# Tuning a minibinder against an archaeal riboflavin kinase

The target is riboflavin kinase from Thermococcus kodakarensis, an enzyme that phosphorylates riboflavin. The binding site combines a helical face, where acidic and hydrophobic side chains mingle, with several neighboring loops.

Target sequence: MKKILMLIELSERNAIGRPVRITIRELADALNTSPQTVLRLLAELEDEGLIERKTEGRRTYIEILPKGLDFLQDICDKISNALSKGVIVGEVVSGLGEGAYYVRQYEPLIEEYLGFKPFPGTLNVKILFPKTVLDAVCNIRPVIIPGFVKDGRTFGDVKAYPVMIGGIKGAIVVPSRTIHPPRIAEIIAPVNLREALKLKDGDRVRLEVIQ

Starting binder, 94 residues: STERAEIADFLGELHEEGLISFRQHLRLVKMLMTDKEKFERLLDAFDRAKGEKGLKEFIEYGLNTDPDKLSEKQKERIAKLFRRMRRLFKKMMQ

Predicted complex (target, then binder):
Amino acid sequence: MKKILMLIELSERNAIGRPVRITIRELADALNTSPQTVLRLLAELEDEGLIERKTEGRRTYIEILPKGLDFLQDICDKISNALSKGVIVGEVVSGLGEGAYYVRQYEPLIEEYLGFKPFPGTLNVKILFPKTVLDAVCNIRPVIIPGFVKDGRTFGDVKAYPVMIGGIKGAIVVPSRTIHPPRIAEIIAPVNLREALKLKDGDRVRLEVIQ
Amino acid sequence: STERAEIADFLGELHEEGLISFRQHLRLVKMLMTDKEKFERLLDAFDRAKGEKGLKEFIEYGLNTDPDKLSEKQKERIAKLFRRMRRLFKKMMQ
Repeated sequence: MKKILMLIELSERNAIGRPVRITIRELADALNTSPQTVLRLLAELEDEGLIERKTEGRRTYIEILPKGLDFLQDICDKISNALSKGVIVGEVVSGLGEGAYYVRQYEPLIEEYLGFKPFPGTLNVKILFPKTVLDAVCNIRPVIIPGFVKDGRTFGDVKAYPVMIGGIKGAIVVPSRTIHPPRIAEIIAPVNLREALKLKDGDRVRLEVIQ
Repeated sequence: STERAEIADFLGELHEEGLISFRQHLRLVKMLMTDKEKFERLLDAFDRAKGEKGLKEFIEYGLNTDPDKLSEKQKERIAKLFRRMRRLFKKMMQ
């Protein structure tokens, strides 16, 4: 469905609620298609009231109209309903190296609330789909791992979202007290996921959020 | 208008930084574009949200976002962007 892909491309280029300058060639390259096909798709979207094109001099500006925003929202709702659980695609990245310490501190609570003894470490994944951690889990109820005080330090609540990755049950963890990078998911599991799944930085992974 | 586009940019920043969901991003931009009175009421709700408790309640009920998913710096970021959007919105409506 090339019309859907066109709207997604325009939204990625920030055409949501603002006109953006973009060329037919840029769109043809992004969609891996011909300029003639791009012109036809843009005309169709414009005729359906999903976008508006404006010309200022030789520059073309494109904006997604409210009807186009409704179309995107309906697609998001249909995908969410069809999956029943969140599907996440990401790319393995290096973390800051502090995950093992924090996982060890929460270990008894992780075992109690999530039902597995965690490997002391996290797999860090840059989310490619849907885009941010919040986008990925916005419709999922977390397991709340309560905070505690240990050795004079306060450890905050952690929201955990159970996932399957490569047939292994683990969880995305979101600590309440730290700045969480908006696109980086931190994943705990009962095993070293890099070793068990033979993952390297740059490898793609698929997560399925459980319930 | 230029002001509307700038407000839409700030709403986009909220999404890019993980402070609101993609669905909330679409909802807020549509509200800005099609129902300025409703968007103004959202900004008024932000202005009434005093202190930590008030901001937390605004994030939960005004933005439909779980404030417990956000750090204190992220909540401060939301407040900063909303203050800027409110200034632009008043200018837009003059």

At the outset, binder helix 2 lies against target I16 and the target stretch from P66 to S80, while helix 1 reaches target G17, R18 and D135. Every structure here is computed, and every verdict on binding is a prediction from a modeled interface, not a measurement. Each candidate is compared with the parent sequence, the best design up to that point.

## Helix 2 and its neighbors

The first candidate combines H to Q at position 25, in helix 2, with A to E at position 45, in helix 3. H25 rests against target I16, while A45 has no stable partner. The predicted effect on binding is negative. The binder cannot be placed reliably, so the contacts offer no explanation, and neither mutation can be blamed alone.

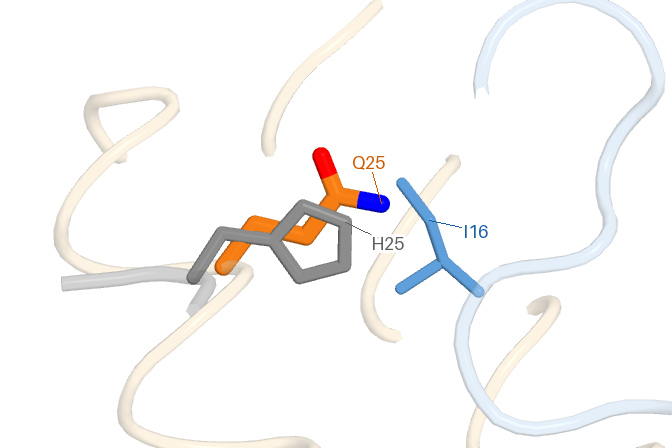
H to Q at position 25 near target I16, with the old side chain gray, the new one orange and the target blue. The close-ups each come from a single predicted structure, whose polar contacts are dashed; the text counts only contacts that most of the models share.

Next comes K to Y at position 30, where the helix 2 lysine forms a salt bridge with target D70. Binding is modeled for this variant, and the result is a loss relative to the parent sequence. No dependable pose emerges, but tyrosine lacks the positive charge that probably suits this acidic spot.

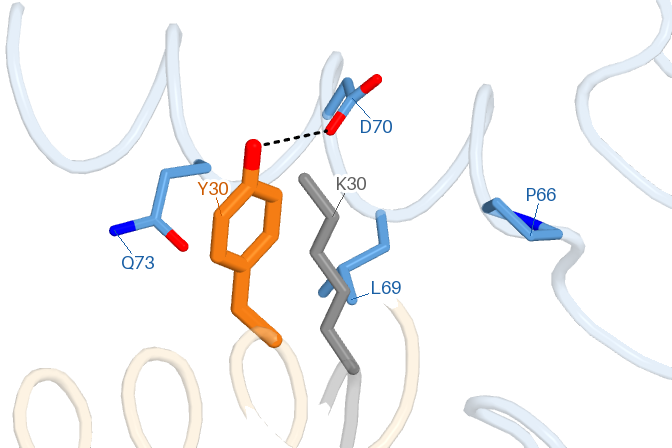
K to Y at position 30, with target P66, L69, D70 and Q73.

In helix 1, E16 only grazes target T132, P182 and R183. If you change E to Q at position 16, predicted binding goes up, and this candidate becomes the parent sequence. The binder shifts, and Q16 hydrogen-bonds to target N14. Binder F22 gains target S11, binder N64 meets target P182, and binder R23 trades its contact with target Q73 for a salt bridge to target D135. A neutral amide, able to donate hydrogen bonds, may fit better than a carboxylate near the acidic target E12.

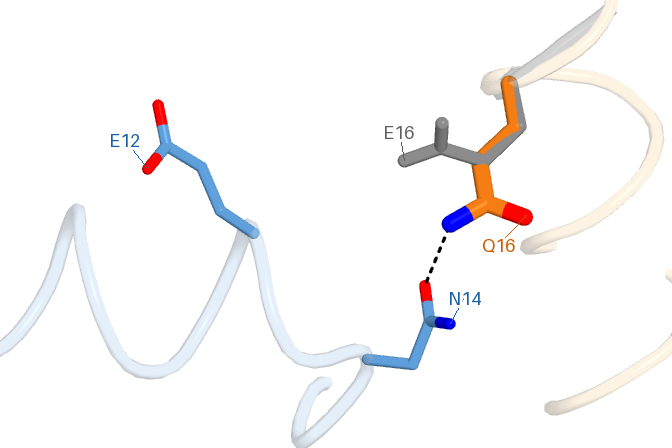
E to Q at position 16, with target E12 and N14 and the old binder laid onto the new pose.

The next candidate pairs Q to K at position 16 with E to D at position 60, in helix 4. Q16 bonds to target N14, and E60 leans on target P182. The computed effect on binding is negative. In a shifted pose, K16 merely brushes target N14, D60 pairs with target R204, and binder R23 loses its polar links to target S80 and D135. The missing amide or the shorter acid could be responsible.

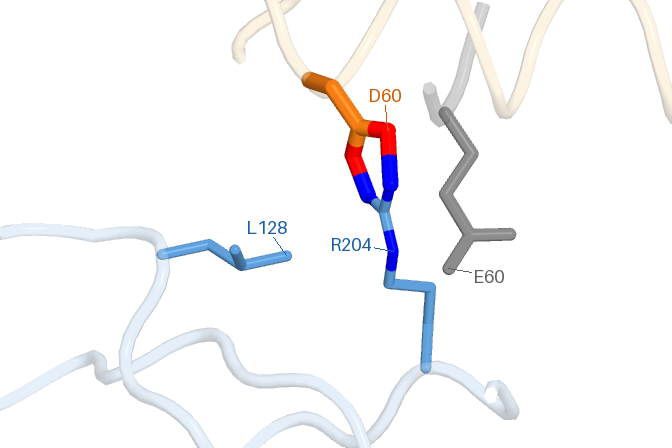
E to D at position 60, with target L128 and R204 and the old binder laid onto the new pose.

Now H to Q at position 25 is made alone, replacing the ring that lies on target I16. When binding is modeled, the result is parity with the parent sequence, which is retained. Q25 hardly reaches target I16, and binder R23 and L26 let go of target S80 and Q73, respectively. The ring appears dispensable in this background.

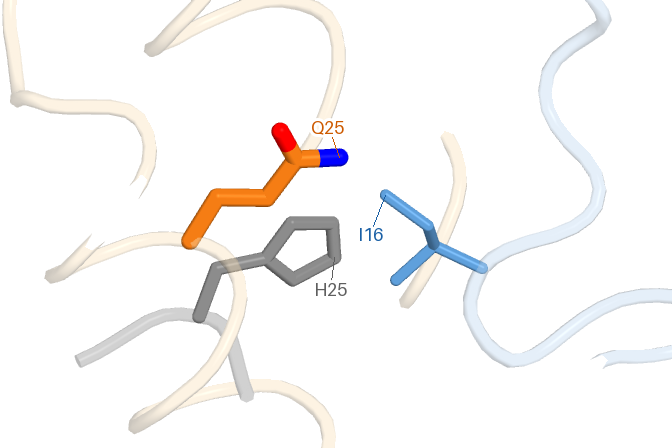
H to Q at position 25, with target I16.

## Around target P182 and across the helical face

In helix 4, G62 makes no lasting contact with the target. If you change G to Q at position 62, predicted binding stays put, and the mutation is not kept. Q62 skims target I179 and P182. Binder D9 gains a hydrogen bond to target N14, while binder Y61 leaves target P182, so small gains and losses may cancel.

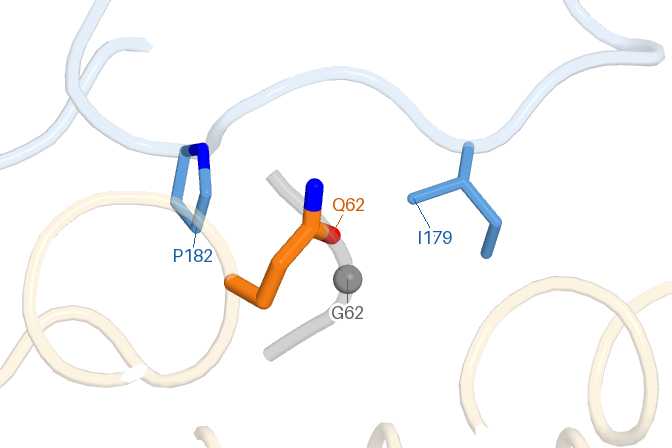
G to Q at position 62, with target I179 and P182.

Next door, Y to T at position 61 replaces a ring that sits against target P181 and P182. The predicted effect on binding is negative. T61 finds no steady partner, the pose moves, and binder N64 loses target T132 and P182. Threonine is probably too short to supply the nonpolar surface that this target loop accommodates.

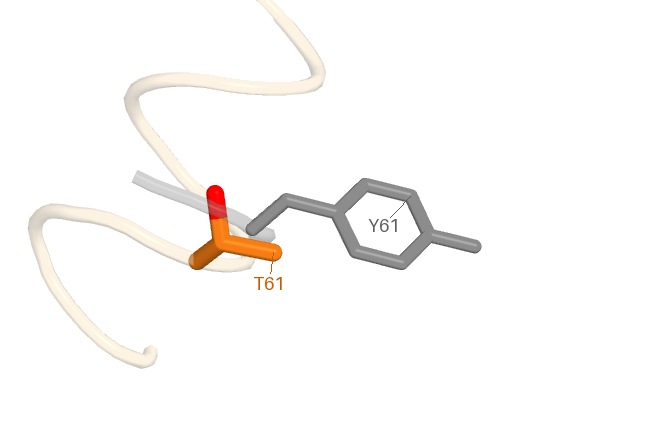
Y to T at position 61, with the old binder laid onto the new pose.

Another candidate joins Q to Y at position 16 with R to H at position 23. Q16 bonds to target N14, while R23, in helix 2, lies on target C76, forms salt bridges with target D77 and D135, and hydrogen-bonds to target S80. Modeled binding shows a large loss relative to the parent sequence, and no trustworthy pose results. Histidine, shorter and mostly uncharged, is unlikely to sustain the arginine's network, although the tyrosine may also contribute.

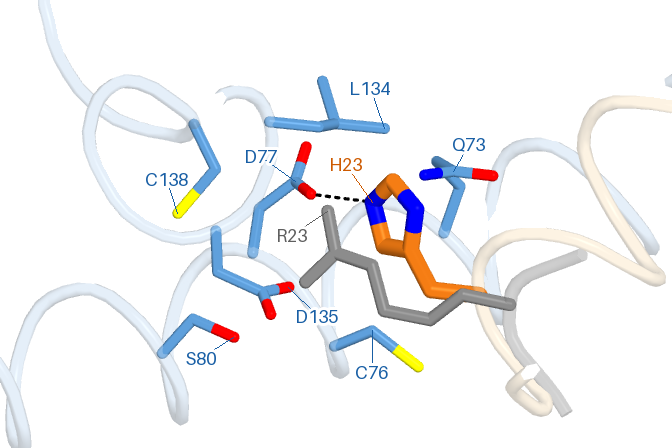
R to H at position 23, with target residues including C76, D77, S80 and D135.

In a binder loop, D66 forms a salt bridge with target R183. If you change D to W at position 66, predicted binding goes down. W66 makes no consistent contact, the binder shifts, and its Y61 and R23 lose their links to target P182 and D135. The likely cost is giving up a charge pair for a ring with nothing to lie against.

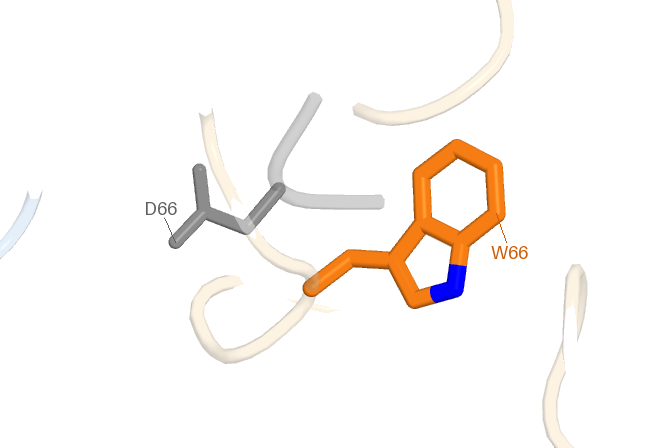
D to W at position 66, with the old binder laid onto the new pose.

In helix 3, L to Y at position 42 replaces a leucine that just reaches target I179. The expected effect on binding is neutral, and the parent sequence stands. Y42 has no regular partner, and contacts elsewhere reshuffle, with binder R27 gaining target D135 and binder N64 losing target T132. This position seems peripheral to the interface.

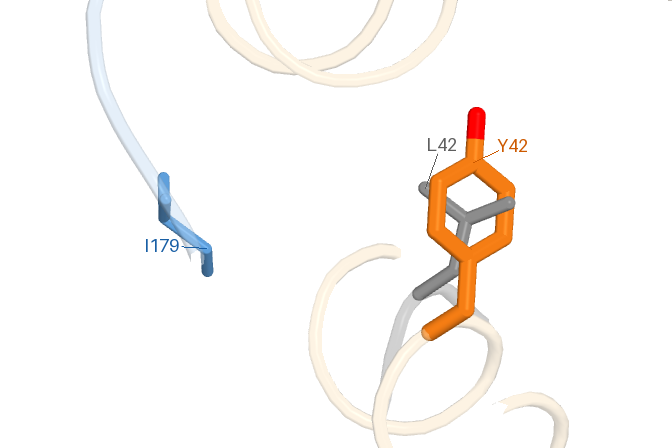
L to Y at position 42, with target I179.

## Along helix 2, from target P66 to D77

In helix 2, T to W at position 34 enlarges a residue that touches target P66. Binding is modeled for this variant, and the result is a slight gain, making it the new parent sequence. W34 keeps target P66 and extends over target I16 and G17, suggesting that the broad indole covers nonpolar surface beyond threonine's reach. Helix 1 gains hydrogen bonds to target E12 and R18 but gives up some packing and a salt bridge to target E63, which may limit the benefit.

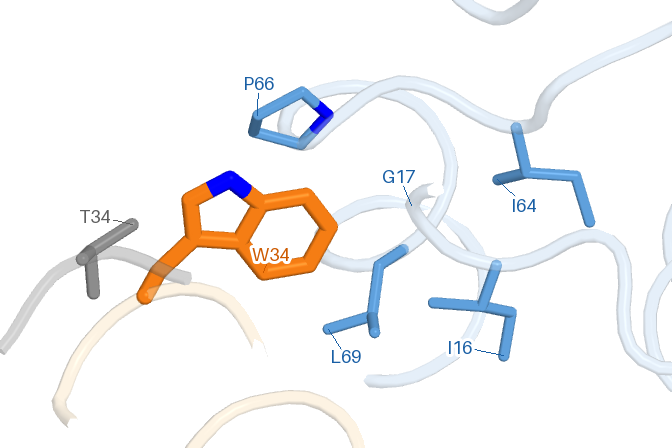
T to W at position 34, with target I16, G17, I64, P66 and L69.

On this background, H to Q at position 25 and G to Q at position 62 are made together. H25 now lightly touches target S11 and N14, and G62 has no steady partner. If you make both mutations, predicted binding goes down sharply. No reliable pose is available to explain why. Each was neutral alone before W34 arrived, so tolerance may not survive combination or a change of parent sequence.

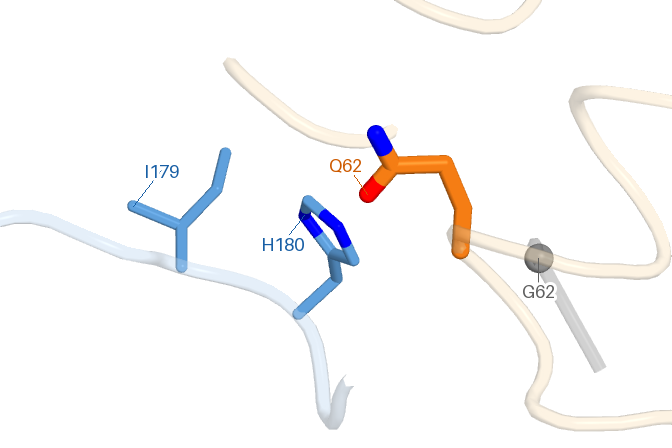
G to Q at position 62, with target I179 and H180.

The following candidate carries R to K at position 23 and L to V at position 26, both in helix 2. R23 bonds to the backbone of target C76 and pairs with target D77 and D135, while L26 nestles against target L72 and Q73. The predicted effect on binding is strongly negative, and the binder's placement is uncertain. Lysine keeps the charge but offers fewer hydrogen bonds, and valine is hydrophobic but shorter. Either difference could matter.

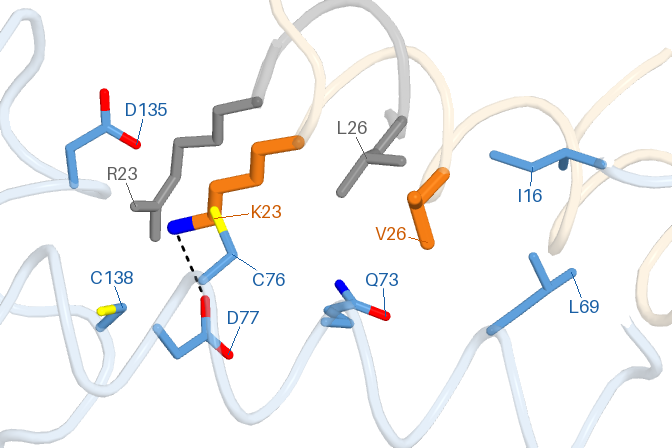
R to K at position 23 and L to V at position 26, with target residues including Q73, C76, D77 and D135.

## Facing the target loops at T132 and I179

After helix 4, the loop residue N64 sits against target T132 and P181. For N to F at position 64, modeled binding shows a large loss relative to the parent sequence. F64 only glances off target K131, and binder A5 loses its backbone hydrogen bond to target R18, although binder R27 gains target L134 and D135. The ring may not fit where the small amide does.

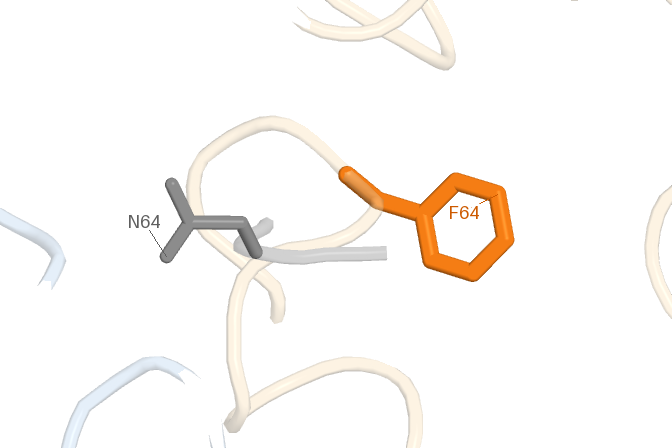
N to F at position 64, with the old binder laid onto the new pose.

Aspartate is much closer in size to this asparagine beside target T132 and P181. If you change N to D at position 64, predicted binding goes down. D64 lies against target K131 instead, and binder W34 slips off target I16. Since both a bulky ring and a similarly sized acid lose the original contacts, the position seems to prefer a small, neutral, polar group.

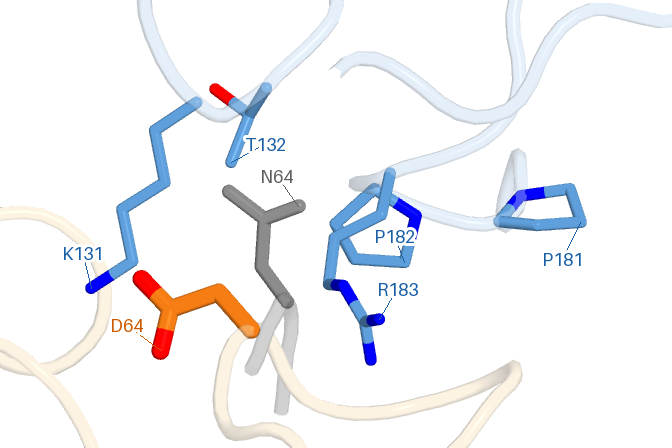
N to D at position 64, with target K131, T132, P181, P182 and R183.

In helix 3, K to E at position 38 reverses the charge of a residue with no persistent target contact. The computed effect on binding is negative. E38 has no partner either, yet binder W34 loses target I16 and G17, and binder A5 loses target R18. The local contacts do not explain this, so the effect may be indirect.

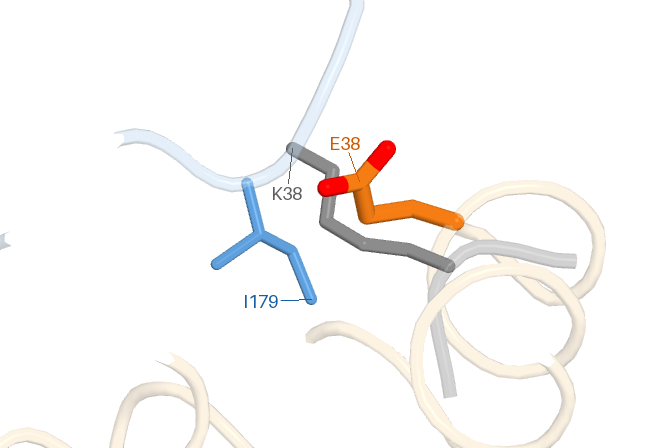
K to E at position 38, with target I179.

A turn further along, R to E at position 41 is combined with G to Q at position 62. R41 rests on target I179, while G62 has no stable contact. Binding is modeled for the pair, and the result is a gain over the parent sequence, so both are carried forward. E41 hydrogen-bonds to target T178, binder R23 recovers target S80, and Q62 remains without a steady partner. A carboxylate is a good hydrogen-bond acceptor, which could explain the gain, but no candidate isolates E41, so the credit belongs to the pair.

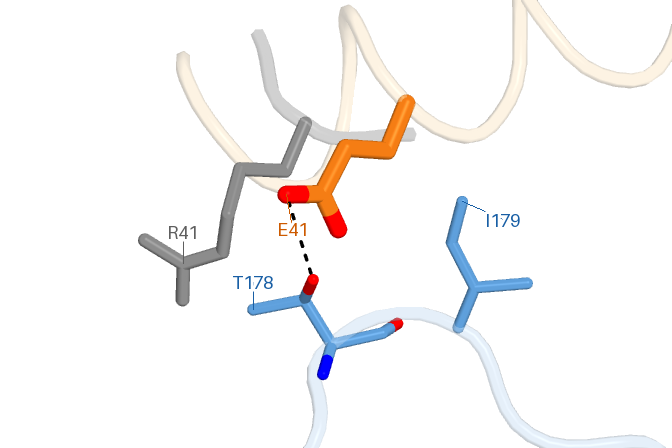
R to E at position 41, with target T178 and I179.

Back in helix 4, Y61 lies against target P182. If you change Y to L at position 61, predicted binding stays put, and tyrosine is retained. L61 settles on target I184, binder M31 and E41 engage target I179, and binder R23 loses its bond to the backbone of target C76. Set beside the threonine result, this suggests that nonpolar bulk matters more than aromaticity.

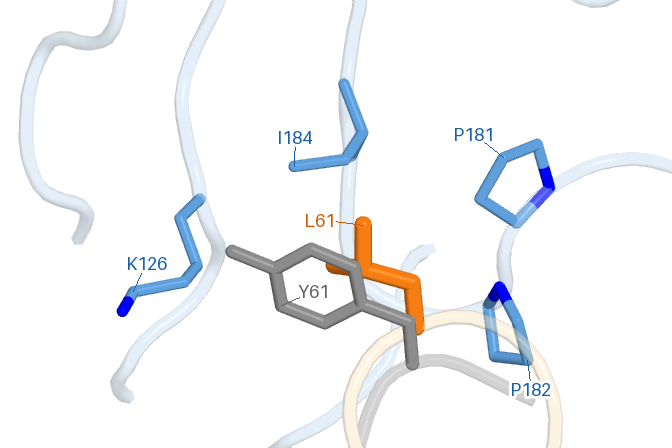
Y to L at position 61, with target K126, P181, P182 and I184.

## The interface as a whole

The best design carries E to Q at position 16, T to W at position 34, R to E at position 41 and G to Q at position 62. It is predicted to bind far better than the starting binder, and its interface is modeled with moderate confidence.

Final sequence: STERAEIADFLGELHQEGLISFRQHLRLVKMLMWDKEKFEELLDAFDRAKGEKGLKEFIEYQLNTDPDKLSEKQKERIAKLFRRMRRLFKKMMQ

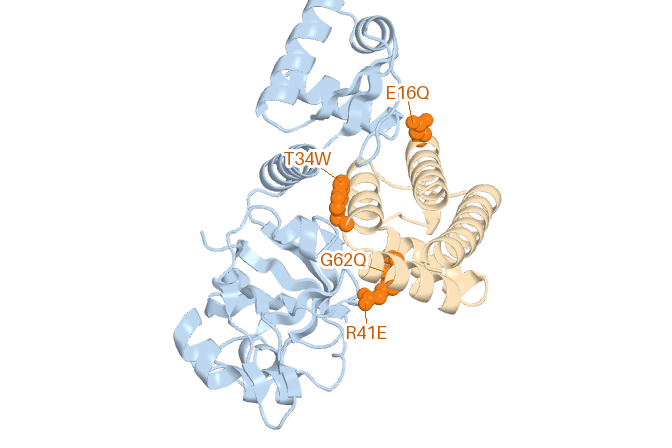
The final complex, with the target pale blue, the binder pale orange and side chains that differ from the start as orange spheres.

The predictions favor a helix 2 that matches the target's mix of nonpolar and acidic surface. Binder F22, L26 and V29 cover target I8, I16, L72 and C76, and a broad aromatic at position 34 adds a little near target P66. Arginine at position 23 and lysine at position 30 complement target D77, D135 and D70.

Around that core, the predictions favor neutral amides at binder positions 16 and 64, a sizable hydrophobic side chain at 61, aspartate over tryptophan at 66, and glutamate at 41 together with glutamine at 62. They disfavor tyrosine at 30, glutamate at 38, threonine at 61, and either phenylalanine or aspartate at 64. They also argue against the tested pairs that replace R23, and against assuming that individually neutral mutations, such as glutamines at 25 and 62, can safely be combined.